User: The target is a UPF0058 family protein from Natrialbaceae: MKKQSLVYMHGLLVQIRNELRDCGDVPADAYGEYDERNVSPMSVHRRKGAHGEAIGLLGEGILRTIAHQRDENELEKRERPLPSRVDGWELPDQ

The starting nanobody, numbered sequentially along its chain: QVQLVESGGGLVQAGGSLRLSCAASGSTDNIIIEGWYRQAPGKQRELVAAIIFKDLTVYADSVKGRFTLSRDNAKNTVYLQMNSLKPEDTAVYYCNVLQNGIYWGQGTQVTVSS

Co-folded model of the target and the binder:
Amino acid sequence: MKKQSLVYMHGLLVQIRNELRDCGDVPADAYGEYDERNVSPMSVHRRKGAHGEAIGLLGEGILRTIAHQRDENELEKRERPLPSRVDGWELPDQ
Amino acid sequence: QVQLVESGGGLVQAGGSLRLSCAASGSTDNIIIEGWYRQAPGKQRELVAAIIFKDLTVYADSVKGRFTLSRDNAKNTVYLQMNSLKPEDTAVYYCNVLQNGIYWGQGTQVTVSS
């Protein structure tokens, strides 16, 4: 995969994480490893492999946040409706 | 608007294998994440395995080396091959998709007897 595509995908995952933080709680340690690597989508001088690793760690954090917010919503479902869908997520063009 | 149908669950002896399927139908363009989660009674739902951007695969530490996630693009179906099953793998397994929203299947029971 081209580096430009990895950088874009990295940025999309950051947007998704930010939206999930706005929608509900995140697990305390979901993004610790991602943060420790200190590679952001703006780190365009870093190697393609660094962005690939960041995508894996950030993706894992997102996956755990989804599970966490599902459990939170199940408890709240006893008393209130589920939150709205998160709009605007799309894959990059090839 | 994605509908997810899980299948392949059941009862199996420890050491055995099962293959779970998650068939996605409807508007399946621009899927970002496809994955499997599981939830045992009294426990929180936890990640098992996922594919990110239809390419990068992530596994929970507890299933690495035993479970393999794969995808059939023509059928829009994700498979979870579960080998060397343990009683600790007993749970309801849920398919999940992140696209323009978060979508869940209804779950399929996997029971591993000793």

Expert: Every structure and binding verdict here is computed rather than measured.

User: Does Ile52 to Leu make this nanobody a better binder?

Expert: Yes, it is predicted to. Both side chains sit in CDR2 against the target's Gly59. With leucine, the binder's Val58 reaches target Leu63, while its Phe53 and Leu56 lose target Leu12 and Ile55 respectively. Leucine's shape may fit better over the glycine, though the contacts don't establish why. This becomes the running best.

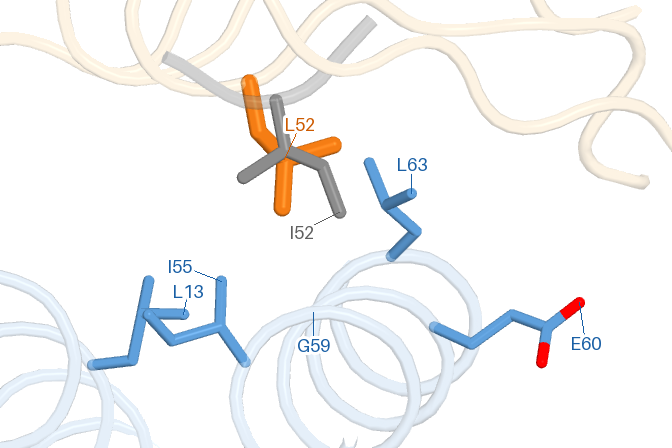
Ile52 to Leu near target Gly59 and Leu63, with the old side chain gray, the new one orange and target residues blue. Each close-up shows one of several predicted models, with close polar atoms joined by dashes; the discussion ignores those that don't recur across predictions.

User: How's binding affected by Phe53 to Leu?

Expert: Very negatively, in the prediction. This CDR2 phenylalanine lies against the target's Met9, Leu13, Trp89 and Leu91. Leucine keeps the helical Met9 and Leu13 but loses the others, suggesting that the broad ring fills this hydrophobic patch better.

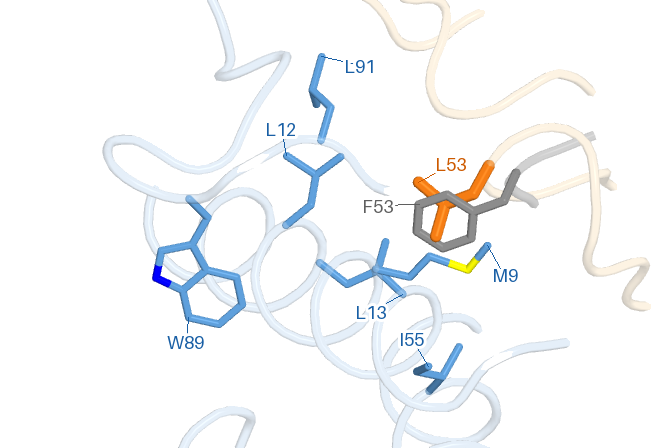
Phe53 to Leu among target Met9, Leu13, Trp89 and Leu91.

User: Does Phe53 to Gln undermine what the running best does well?

Expert: Yes, it severely undermines predicted binding. The mutant has no reliable pose, so its contacts are unknown. A polar amide is plausibly a poor substitute for a ring among nonpolar side chains.

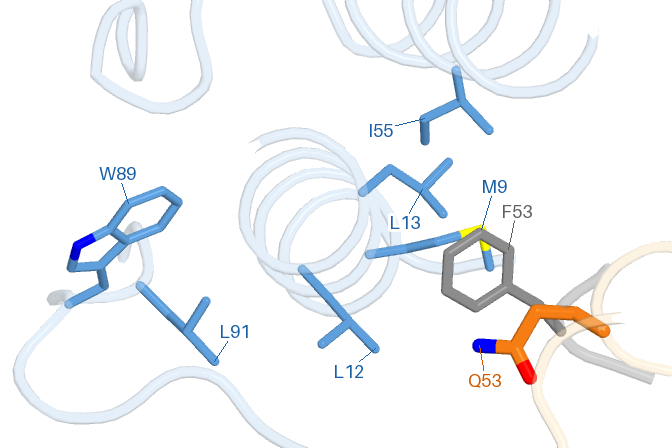
Phe53 to Gln with target Met9, Leu13, Trp89 and Leu91.

User: Summarise the binding consequence of Leu52 to Phe.

Expert: Reduced binding is predicted. The ring keeps target Gly59 and adds Leu13 and Leu63, but the binder's Val58 comes off Leu63. The extra bulk may crowd out a neighbour, so touching more of the target need not help.

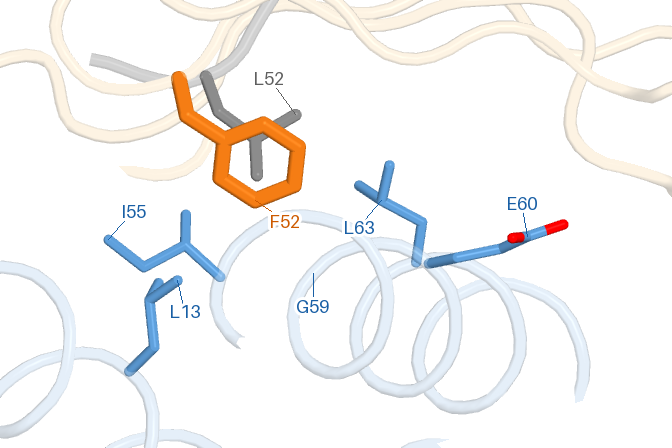
Leu52 to Phe beside target Leu13, Gly59 and Leu63.

User: Choose one label for Phe53 to Tyr: beneficial, detrimental, or neutral.

Expert: Detrimental, as modelled. Tyrosine keeps target Met9 and picks up Leu12, but loses Leu13, Trp89 and Leu91. The added hydroxyl probably makes the ring sit differently in these greasy surroundings.

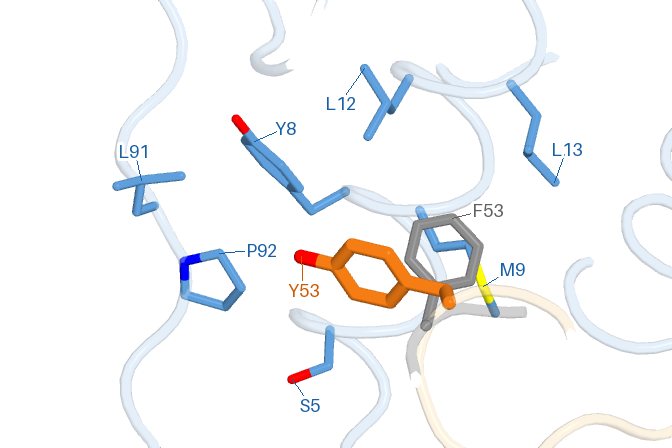
Phe53 to Tyr near target Met9, Leu12, Leu13 and Leu91.

User: Does Lys54 to Leu make it a better binder?

Expert: No, predicted binding is about the same. The CDR2 lysine rests on the target's Leu91, whereas leucine finds no lasting contact. That interaction appears dispensable, and the running best keeps its lysine.

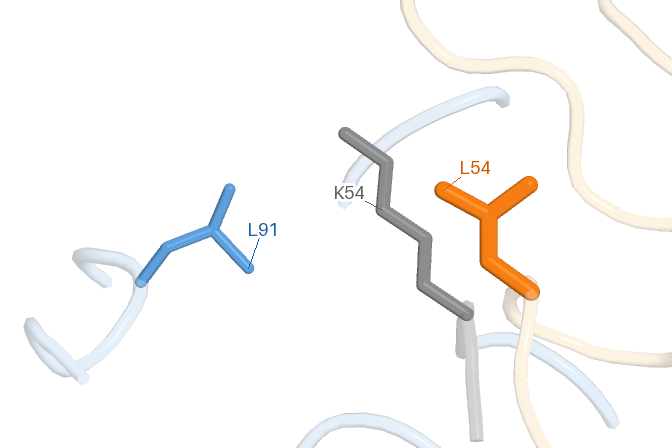
Lys54 to Leu next to target Leu91.

User: What does Phe53 to Ile do to binding?

Expert: It lowers predicted binding. Like leucine, isoleucine holds target Met9 and Leu13 without reaching Trp89 or Leu91, so being hydrophobic seems insufficient here. These contacts don't explain why it costs less than leucine.

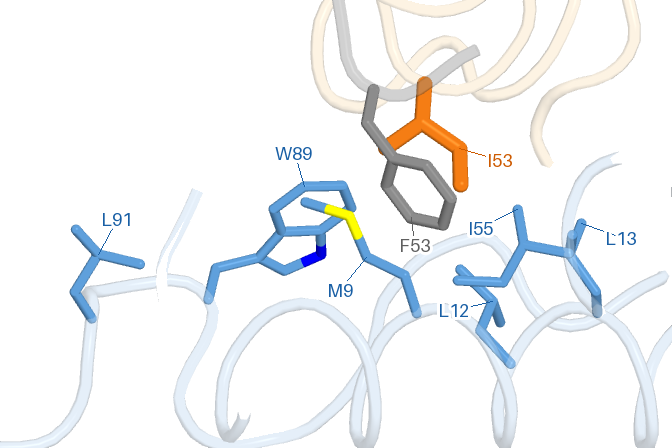
Phe53 to Ile among target Met9, Leu13, Trp89 and Leu91.

User: Does Leu52 to Val undermine the running best?

Expert: Yes, predicted binding falls sharply. Leucine sits against the target's Gly59, but valine only grazes it, along with Leu13 and Ile55. The binder's Val58 also loses target Leu63. With valine apparently too short and phenylalanine too bulky, this position seems to need a close fit.

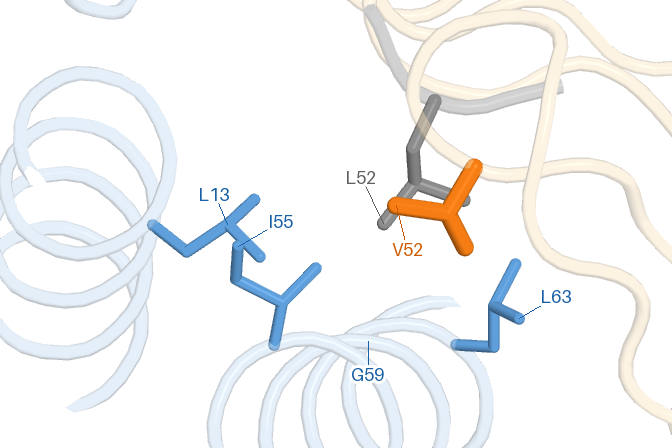
Leu52 to Val near target Leu13, Ile55 and Gly59.

User: Sum up the binding consequence of Phe53 to Asn.

Expert: Greatly reduced binding is expected. As with glutamine, no dependable pose emerges. Asparagine is small and polar, so it probably cannot replace the ring's contacts with target Met9, Leu13, Trp89 and Leu91.

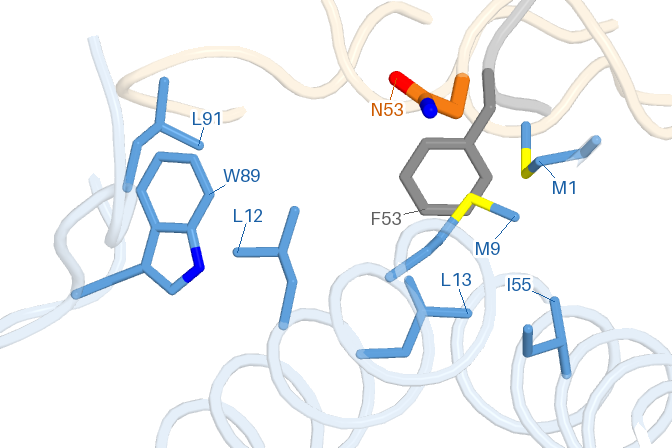
Phe53 to Asn with target Met9, Leu13, Trp89 and Leu91.

User: Is Asn30 to Phe beneficial, detrimental, or neutral?

Expert: Neutral, by prediction. In CDR1, asparagine leans on the target's Trp89 and hydrogen-bonds to its backbone. Phenylalanine gives that up to lie against target Leu91, seemingly an even trade. Asparagine stays.

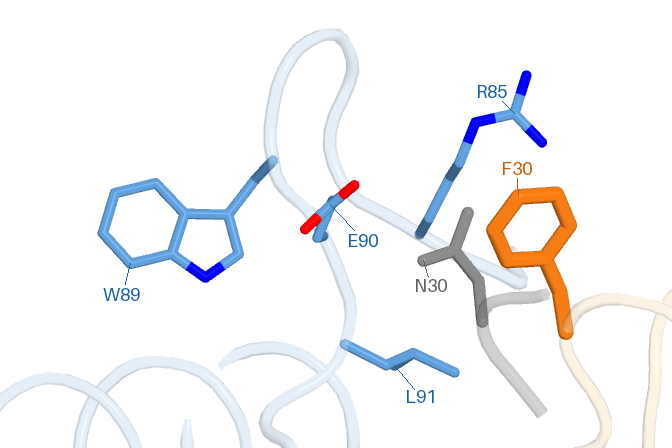
Asn30 to Phe beside target Trp89 and Leu91.

User: Does Leu56 to Pro make it a better binder?

Expert: No, a worse one in the prediction. This CDR2 leucine only brushes target Met9 and Ile55, and proline makes no stable contact. So small a loss hardly explains the result, but proline's constrained backbone may disturb the loop.

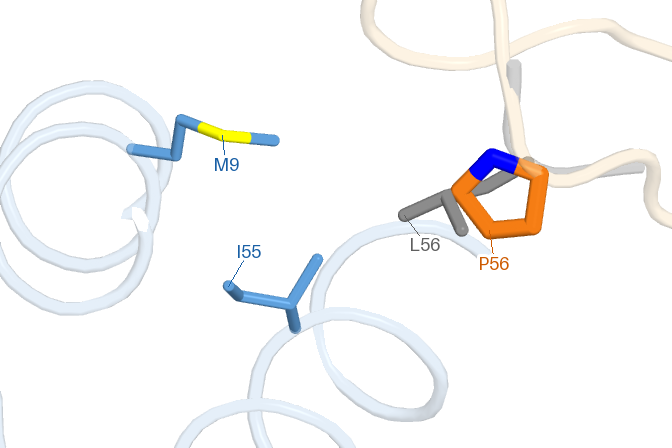
Leu56 to Pro near target Met9 and Ile55.

User: How's binding affected by Asp55 to Val?

Expert: Positively, as computed. Both residues, in CDR2, make only glancing contact with the target's Met1, and the binder's Phe53 loses target Leu91, so the contacts don't account for the gain. Removing a charge near a hydrophobic surface may help. Valine joins Leu52 in the running best.

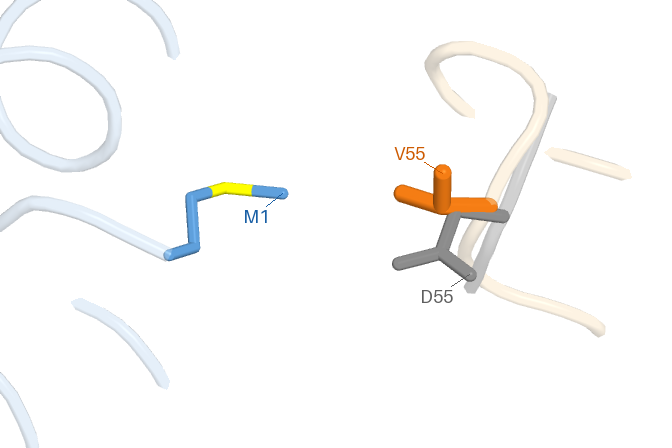
Asp55 to Val beside target Met1.

User: Does Ala50 to Ser undermine what the running best already does well?

Expert: No, predicted binding keeps pace. Both small side chains touch the target's Leu63 from CDR2, so a hydroxyl seems tolerated. Elsewhere, the binder's Arg45 gains a hydrogen bond to the backbone of target Gln69, while its Leu98 loses target Ile66. Alanine is retained.

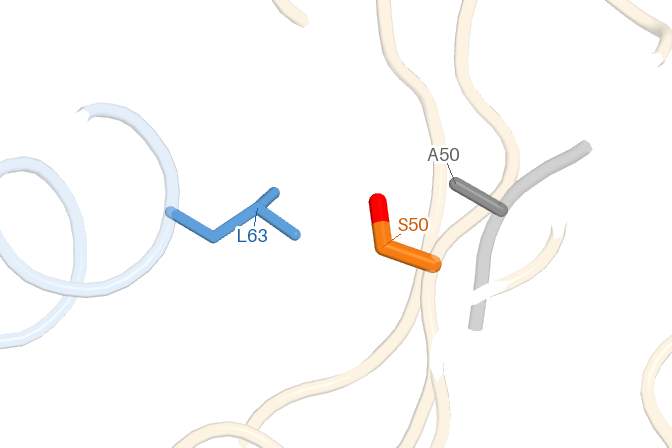
Ala50 to Ser against target Leu63.

User: Summarise the binding consequence of Val58 to Ile.

Expert: Enhanced binding is predicted. Valine, in CDR2, touches the target's Leu63, and isoleucine extends that to Gly59 and Glu60 on the same helix. The binder's Phe53 also regains target Leu91. The extra carbon likely fills spare room along the helix, and the mutation is carried forward.

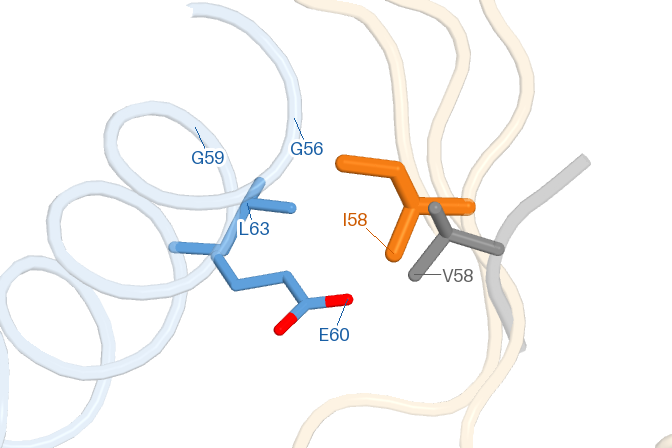
Val58 to Ile along target Gly59, Glu60 and Leu63.

User: Choose a label for Leu98 to Ile: beneficial, detrimental, or neutral.

Expert: Detrimental, by prediction. This CDR3 leucine bridges the target's Ile16, Ile66 and Leu82, while isoleucine keeps only Ile66. The binder's Ile33 and Trp104 also lose target Leu63 and Arg70 respectively. Branching closer to the backbone probably spoils the fit.

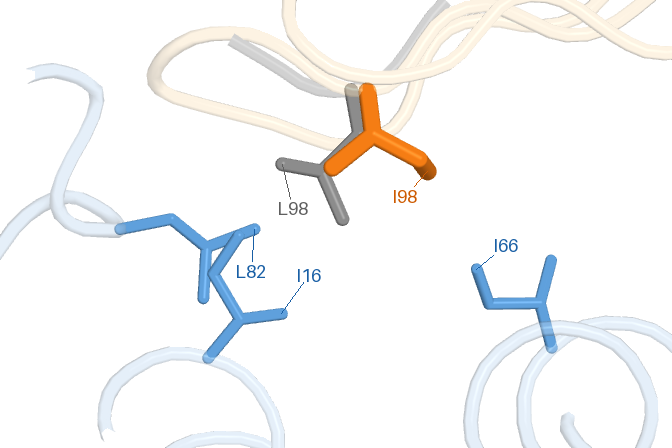
Leu98 to Ile among target Ile16, Ile66 and Leu82.

User: Does Phe53 to Arg make it a better binder?

Expert: No, it is predicted to be much worse. The ring now contacts target Met9, Leu12, Leu13 and Leu91, and arginine keeps just Met9 and Leu12. Placing a charge in this nonpolar patch is likely costly.

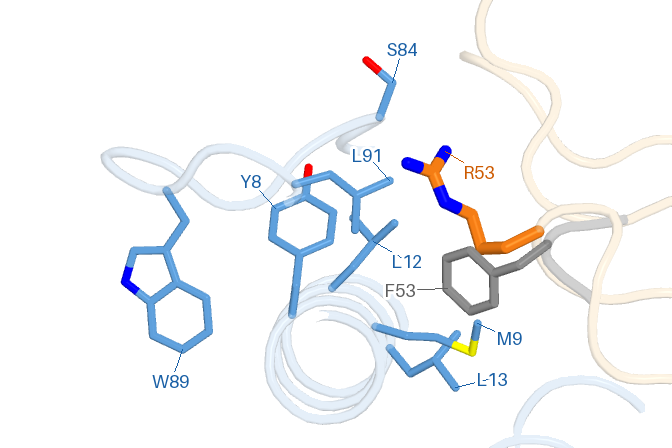
Phe53 to Arg near target Met9, Leu12, Leu13 and Leu91.

User: How does Ile102 to Arg affect binding?

Expert: Very negatively, as modelled. The CDR3 isoleucine nestles against target Ile66 and Leu82. With arginine the pose shifts, the new side chain meets target Glu90 instead, and the binder's Leu98 also leaves Ile66. The charge appears incompatible with the original hydrophobic site.

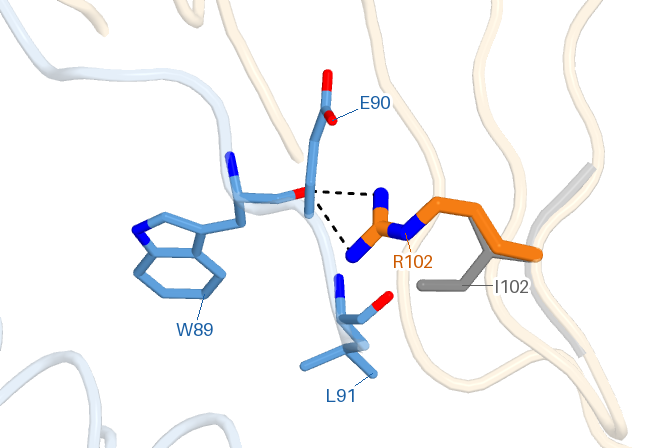
Ile102 to Arg near target Trp89, Glu90 and Leu91, with the old binder laid onto the new pose.

User: Which design is best overall, and what does this target want?

Expert: The best combines Ile52 to Leu, Asp55 to Val and Val58 to Ile. It has a confidently modelled interface and far better predicted binding than the start.

Its sequence is: QVQLVESGGGLVQAGGSLRLSCAASGSTDNIIIEGWYRQAPGKQRELVAAILFKVLTIYADSVKGRFTLSRDNAKNTVYLQMNSLKPEDTAVYYCNVLQNGIYWGQGTQVTVSS

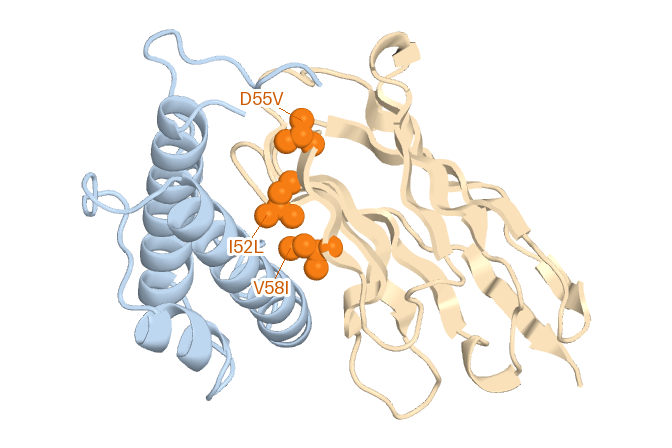
The final complex, with the target pale blue, the binder pale orange and side chains that differ from the start as orange spheres.

The predictions favor closely fitted hydrophobic side chains. On the binder, that means phenylalanine at 53 against target Met9, Leu12, Leu13 and Leu91, and isoleucine at 58 along target Gly59, Glu60 and Leu63. Leucine is preferred at binder position 52, and valine over aspartate at 55. In CDR3, Leu98 and Ile102 cover target Ile66 and Leu82.

The binder's framework Tyr37, Gln39, Arg45, Leu47 and Trp104 line the target helix from Leu63 to Arg70, though their importance is untested. Binder positions 30, 50 and 54 tolerate the substitutions tried.

The predictions argue against replacing the binder's Phe53, especially with a polar or charged residue, and against resizing Leu52 or putting proline at 56, isoleucine at 98 or arginine at 102.